Shaping a minibinder against 5-formyltetrahydrofolate cyclo-ligase

The surface our binder covers is a patchwork of loops, strands and short stretches of helix, where aliphatic and aromatic side chains lie among charged ones. It belongs to 5-formyltetrahydrofolate cyclo-ligase from an unclassified member of the Elusimicrobiota. The structures are computed, and every effect described comes from a prediction model's score for the interface, with nothing measured.

Here is the target: MRRLRNNVEPRMRRMKSLRIARLVQGLPVYLNAKTVMFYVTHDAEVETGQLMKHAMLDGKNVALPVTDKDSCSLSAARIRSLTGSLAKGAYGILEPRKECSIPVRASEIDLVIVPGIAFDGRGVRLGFGKGYYDRWLSRIPLRKRVALAYSFQVVPRLPKSAHDVPVGTIVTESEIIRATPIRKEQ

And here is the 69-residue starting binder: MSEDLSDEEMEKKFDEFMKKFMKKYGHHHHHFKKFEKKFGKQLKKLFKAYANNPEAFEESLINFIEFFS

The predicted pose of the binder on its target:
């Protein structure tokens, strides 16, 4: 009888997340970005802390999502520092504290680091089921949407719907996948 | 081809797979229940991503359960 594997060790997750961060740091879209939108790692997602730290040390603006419980909407806010700038938000996820952050329009964002459960080579993304994130992300040009994923999160062919908000690039611990959307001729 | 399977046919295949999976990995049942409760809708989409390769889906599902549990 086949045993289920143990949870991935925190050291392995950190090592893979570091490799992902190094690959992102080499992308032209990252190198040229003045303002980068990140997600704050909540569960076992690829860890963004090291990449955010690099972006701040490199002089980039770091933006994070802020949710509005009353309107069920998402906006972006720039933080001044990683230390002490976050507090538990409306849905229990860490968000920028108002006194430590400046609102950012979607048009000001040069790169969005995108989370997800799974991705395929066409850039189709299986998200966490939070419609407000997808609605916000749809305002960002495809070339500016870079997903971070562990290699196992890259799957053969996700079902696609009209409401899906895809990504343009997927970075894993071992490779950079530039999404090949379905061409119009089919 | 298989891409045109009805929702009913896909649901039946998913249920059959899950019965076999639970029988094979029963002592890890609470890890799966935790994952299913949190990501139930996404689980069916993951299954569809591997529609013609249940062995590959089994391995993928083990990774997802371990990773997100």

The binder's third helix lies along target Leu126 and the stretch from Val155 to Pro159, while its fourth runs past target Ile117, Phe152 and the N-terminal loop. All changes are to the binder, and each variant is compared with the current lead, initially the starting design.

We begin with leucine in place of Tyr50, histidine in place of Phe64 and methionine in place of Phe67. Tyr50 touches target Val155 and Pro156; Phe64 meets Ile117, Ala118, Phe152, Gln153 and Val155; Phe67 reaches Val8, Arg13, Ala44, Tyr150 and Phe152. Predicted affinity is far lower. Leu50 keeps its partners and Met67 shifts toward target Glu45 and Gln153. His64 hydrogen-bonds to the target's Ile117 backbone but loses Ala118, Gln153 and Val155, perhaps a poor trade for hydrophobic packing.

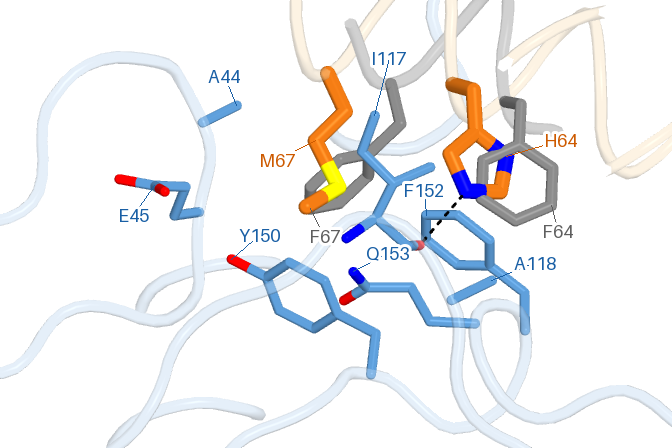
Met67 and His64 near target Ala44, Ile117 and Phe152, with old side chains gray, new ones orange and target residues blue. Each close-up shows one of several predicted models, with close polar atoms joined by dashes; a bond that most other predictions lack is treated as absent in the text.

Next come arginine in place of Gln42, asparagine in place of Phe64 and tyrosine in place of Phe67. Besides the two rings, this alters a glutamine that lies against target Ile117 and Leu126 and hydrogen-bonds to the backbone of Gly127 and Phe128. The variant is much less likely to bind, by the model, which cannot place it reliably. Small, polar asparagine may be a poor substitute for the ring at 64.

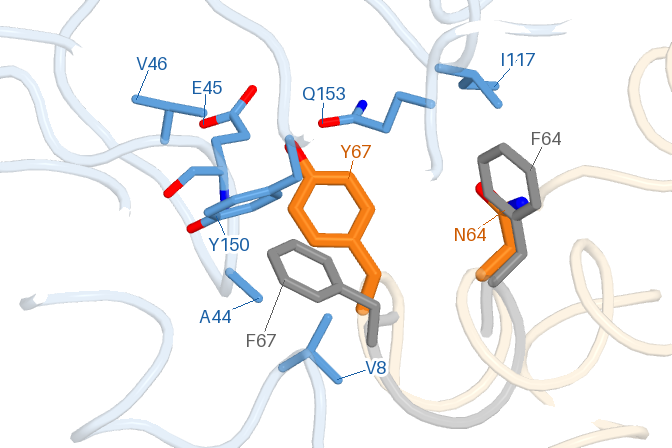
Tyr67 and Asn64, with target Ala44, Ile117 and Tyr150.

Now take lysine in place of Ser60, proline in place of Ile62 and leucine in place of Phe67. Ser60 only grazes target Phe152 and Val155, Ile62 touches Leu4, and Phe67 spans Val8 to Phe152. The combination is computed to be favorable and becomes the current lead. Lys60 has no stable partner, Pro62 keeps Leu4, and Leu67 sits among target Ala44, Tyr150, Phe152 and Gln153. Binder Asn63 gains a hydrogen bond to target Asn7, though binder Lys38 loses its salt bridge to Asp43. Leucine may fit its niche better, but the credit cannot be divided.

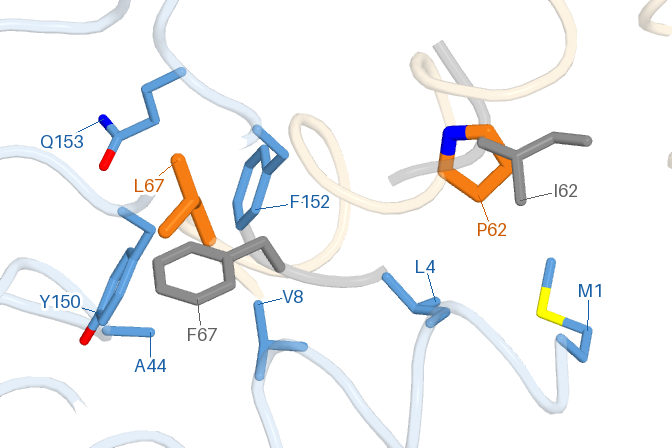
Leu67 and Pro62, with target Leu4, Ala44, Tyr150 and Phe152.

On that background we try phenylalanine in place of Glu3, isoleucine in place of Glu59 and valine in place of Glu66. Only Glu66 has a consistent partner, target Val8. Predicted affinity is essentially unchanged, and the lead stays. Val66 still touches Val8, binder Asn63 loses target Asn7, and the other new side chains find nothing lasting, so the added hydrophobicity seems to go unused.

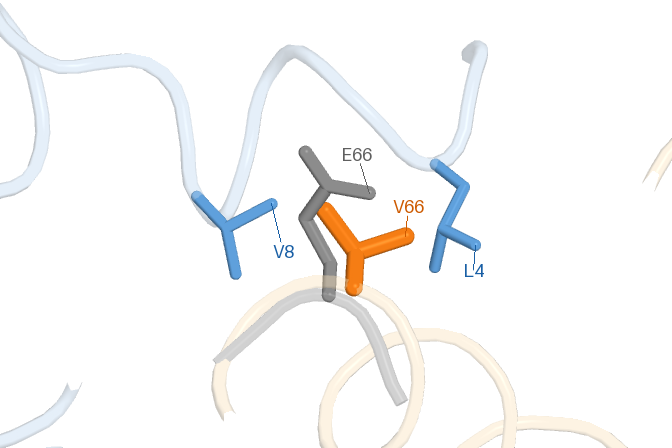
Val66, with target Leu4 and Val8.

Another variant has glutamate in place of Lys48, lysine in place of Pro62 and phenylalanine in place of Leu67. The old residues touch target Pro159, Leu4 and the Tyr150 niche, respectively. It is inferior by the score. Glu48 keeps Pro159, Lys62 lets go of Leu4, and Phe67 returns to Val8 and Arg13 while leaving Ala44 and Gln153. Binder Lys38 regains its salt bridge, evidently without compensating. This suggests that Pro62, Leu67 or both are useful.

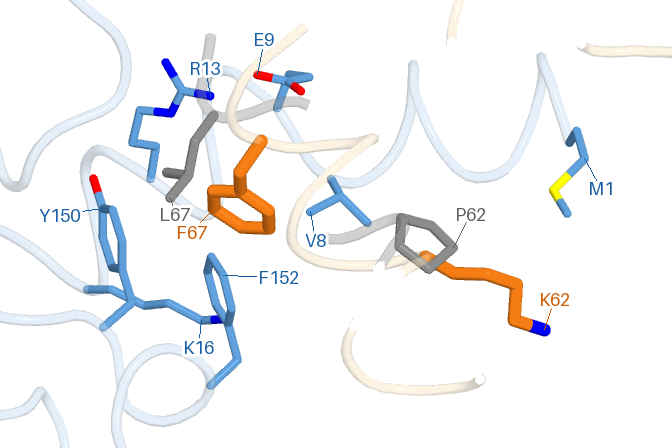
Phe67 and Lys62, with target Val8, Arg13, Tyr150 and Phe152.

Consider phenylalanine in place of His28, lysine in place of Leu46 and methionine in place of Phe64. His28 touches target Met1, Leu46 rests on Leu126, and Phe64 lies between Ile117 and Phe152. The set is computed to be strongly unfavorable, and no dependable pose emerges. A charge beside Leu126 and a flexible chain replacing a flat ring are both plausible causes.

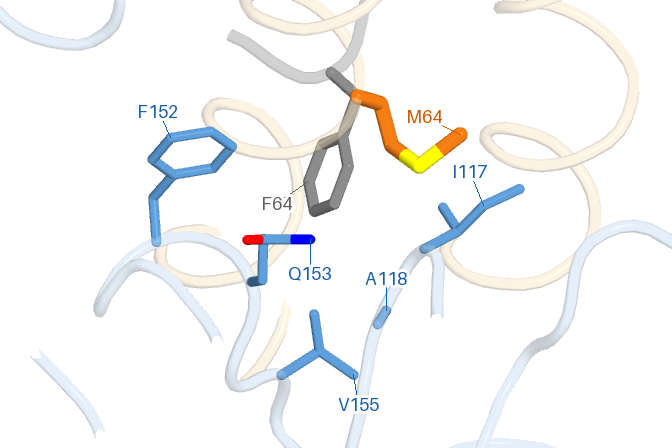
Met64 laid onto the earlier design's pose, with target Ile117, Ala118 and Phe152.

We turn to histidine in place of Tyr25, lysine in place of His31 and isoleucine in place of Phe32, in and just before the second helix. None of the three holds a steady target contact in the current lead. This variant is more likely to bind, by the model, and takes over as lead with all three changes. The new residues make no lasting contact either, so the contacts do not explain the gain; an effect on the binder's own fold is conceivable.

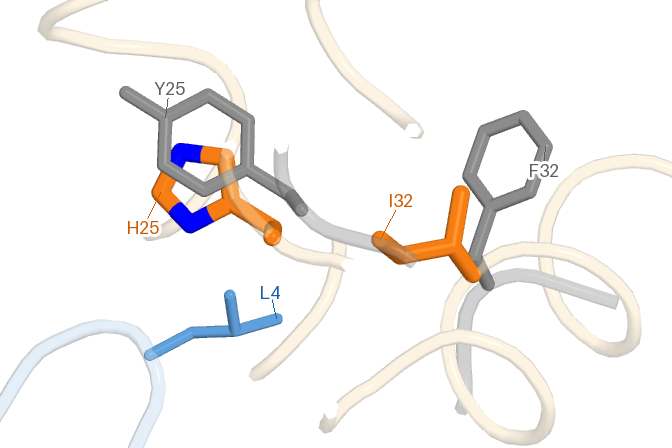
His25 and Ile32, with target Leu4.

Then we have threonine in place of Ile32, methionine in place of Gln42 and valine in place of Ala49. Ile32 has no regular partner, Gln42 hydrogen-bonds to the target's Phe128 backbone, and Ala49 touches Val155 and Leu158. Predicted affinity is much lower. Met42 packs against target Ile117, Leu126 and Phe128 but cannot supply that bond. Val49 adds Arg157, while binder Lys45 and Lys48 lose Pro159, as though the extra bulk displaces the helix.

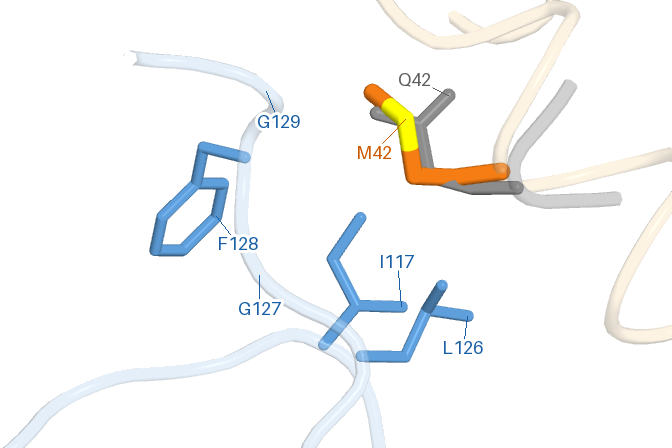
Met42, with target Ile117, Leu126, Gly127 and Phe128.

The next changes are glutamine in place of Glu58, tryptophan in place of Glu66 and leucine in place of Phe68. Glu58 makes no steady contact, Glu66 touches target Val8, and Phe68 meets Ile117 and Phe128. The variant is about level by the score and is not kept. Trp66 spreads over target Leu4, Arg5 and Asn6, with hydrogen bonds to their loop's backbone. Leu68 keeps its partners, but binder Phe39 loses Ile117 and Phe128, so gains and losses may cancel.

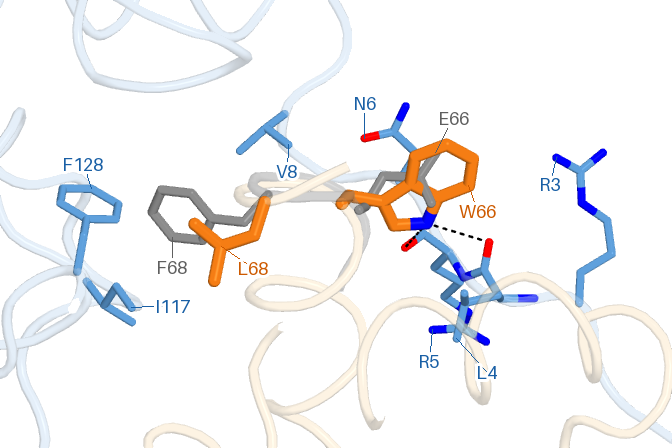
Trp66 and Leu68, with target Leu4, Arg5, Ile117 and Phe128.

Now for glutamate in place of Lys45, isoleucine in place of Leu46 and leucine in place of Phe64. Lys45 touches target Leu126 and Pro159, Leu46 shares Leu126, and Phe64 meets Ile117, Ala118, Phe152 and Gln153. The result is far inferior by the score. Glu45 and Ile46 keep their partners, Ile46 adding Ala118, but Leu64 retains only Phe152. Leucine probably lacks the reach to fill this site, although the charge reversal could also matter.

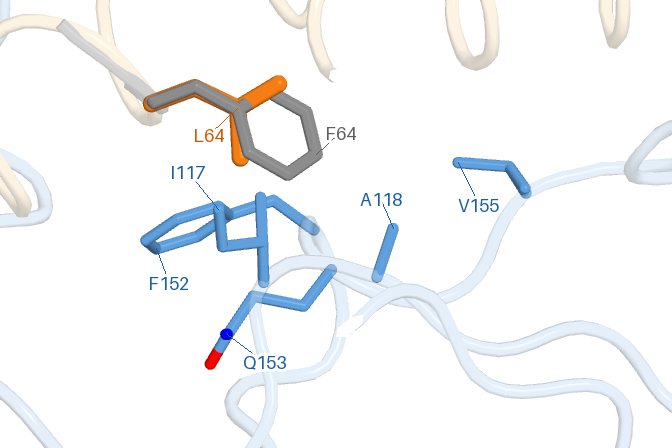
Leu64, with target Ile117, Ala118, Phe152 and Gln153.

Suppose we put arginine in place of Leu46, leucine in place of Ala49 and tyrosine in place of Glu66. The originals touch target Leu126, the Val155 and Leu158 pair, and Val8, respectively. By the model, this variant is far less likely to bind, and its position is uncertain. Since 66 has tolerated both valine and tryptophan, suspicion falls on charge at 46 or crowding at 49.

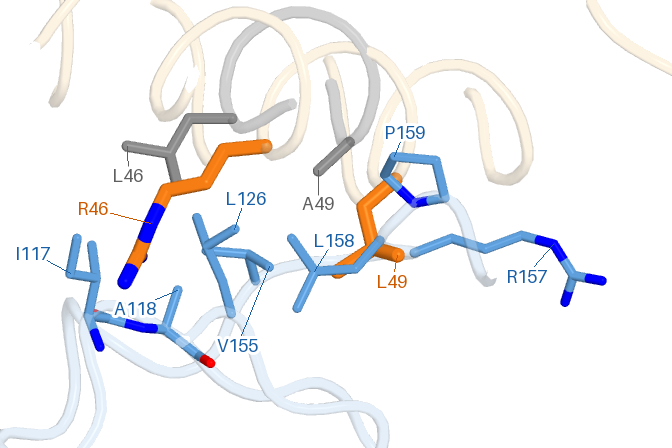
Arg46 and Leu49 laid onto the earlier design's pose, with target Leu126, Val155 and Leu158.

Within the fourth helix we try proline in place of Phe64, alanine in place of Ile65 and phenylalanine in place of Leu67. Phe64 and Leu67 share target Phe152 and Gln153, while Ile65 has no regular partner. These changes are computed to be highly unfavorable, leaving no trustworthy arrangement of the complex. Proline removes the ring and a backbone hydrogen-bond donor, so it may disrupt both packing and helix.

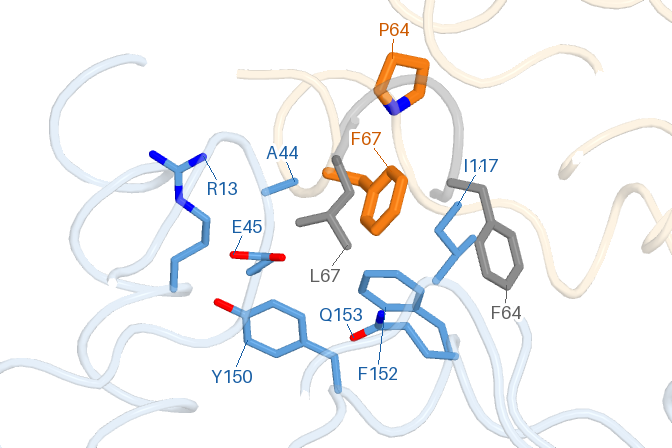
Phe67 and Pro64, with target Ile117, Tyr150 and Phe152.

Next we have leucine in place of Lys45, histidine in place of Tyr50 and lysine in place of Phe64. Lys45 and Tyr50 cover target Leu126, Pro159, Val155 and Pro156, and Phe64 lies against Ile117 and Phe152. Predicted affinity is sharply lower, and the model settles on no clear docking. Burying a lysine among hydrophobic residues would be costly, which may be the main problem.

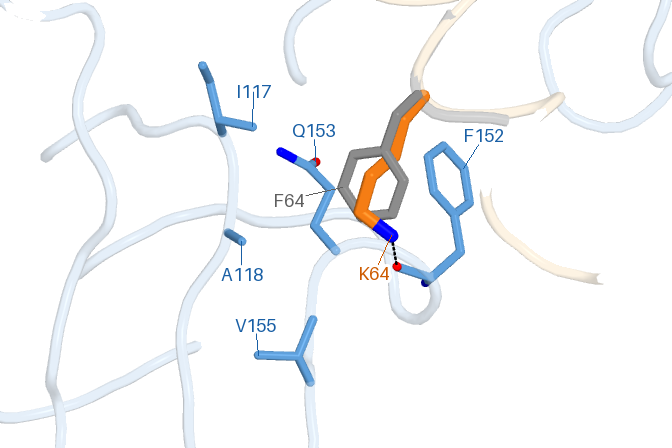
Lys64, with target Ile117, Ala118 and Phe152.

Take aspartate in place of Gln42, leucine in place of Phe64 and tyrosine in place of Leu67. Gln42 bonds to the target's Phe128 backbone, and the other two flank Phe152. By the score, the variant is greatly inferior. The shorter Asp42 loses the hydrogen bond, Leu64 again touches only Phe152, and Tyr67 extends to target Val8 and Arg13. The outcome may reflect losses at both 42 and 64.

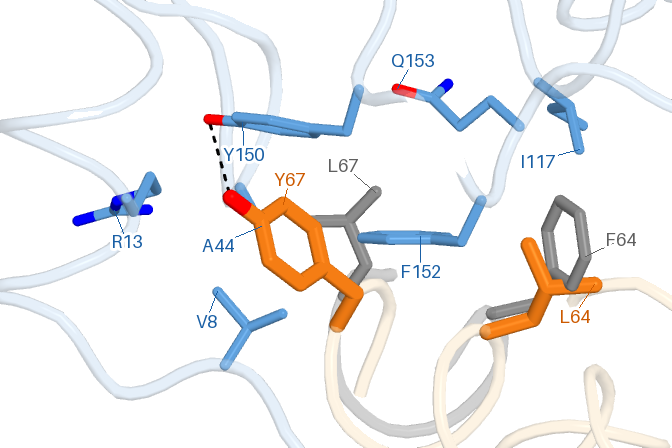
Tyr67 and Leu64, with target Val8, Arg13, Ile117 and Phe152.

We also try glycine in place of Phe39, tryptophan in place of Glu59 and tyrosine in place of Phe64. Phe39 lies against target Ile117 and Phe128, Glu59 has no steady partner, and Phe64 bridges Ile117 and Phe152. The combination is computed to be very unfavorable. Gly39 loses its contacts, and Trp59 picks up target Leu4. Tyr64 hydrogen-bonds to the Phe152 backbone but gives up Ala118, and binder Gln42 shifts its bond from Phe128 to Gly127. The missing ring at 39 could matter as much as the added hydroxyl.

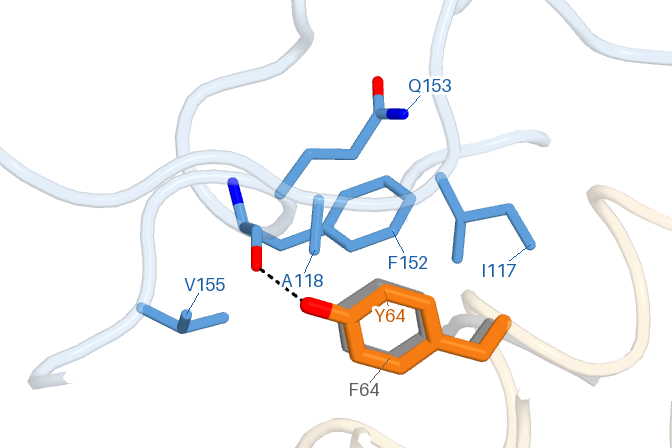
Tyr64, with target Ile117, Ala118, Phe152 and Gln153.

The best design, then, carries His25, Lys31, Ile32, Lys60, Pro62 and Leu67. Its interface is confidently modelled, and its predicted affinity is far higher than the starting design's.

Its sequence is: MSEDLSDEEMEKKFDEFMKKFMKKHGHHHHKIKKFEKKFGKQLKKLFKAYANNPEAFEEKLPNFIELFS

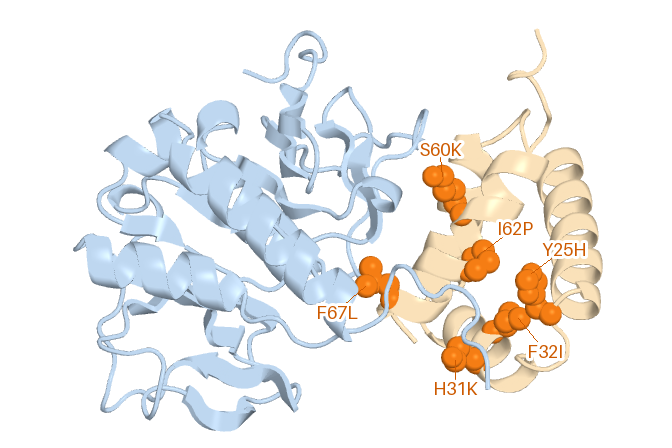
The final complex, with the target pale blue, the binder pale orange and side chains that differ from the start as orange spheres.

What does this target want? The predictions favor phenylalanine at binder position 64, against target Ile117, Ala118, Phe152 and Gln153. Every variant replacing it fares far worse, though always alongside other changes. They favor glutamine at 42 to bond with the target's Phe128 backbone, with hydrophobic Phe39 and Phe68 covering Ile117 and Phe128. Binder Leu46 on target Leu126 and a small Ala49 against Val155 and Leu158 appear worth keeping, as does the pairing of Pro62 by target Leu4 with Leu67 by Tyr150.

Position 66 seems permissive, and residues outside the interface deserve attention too. The predictions argue against positive charge at 46, extra bulk at 49, losing the glutamine at 42, and trading the central hydrophobic packing for a new polar contact.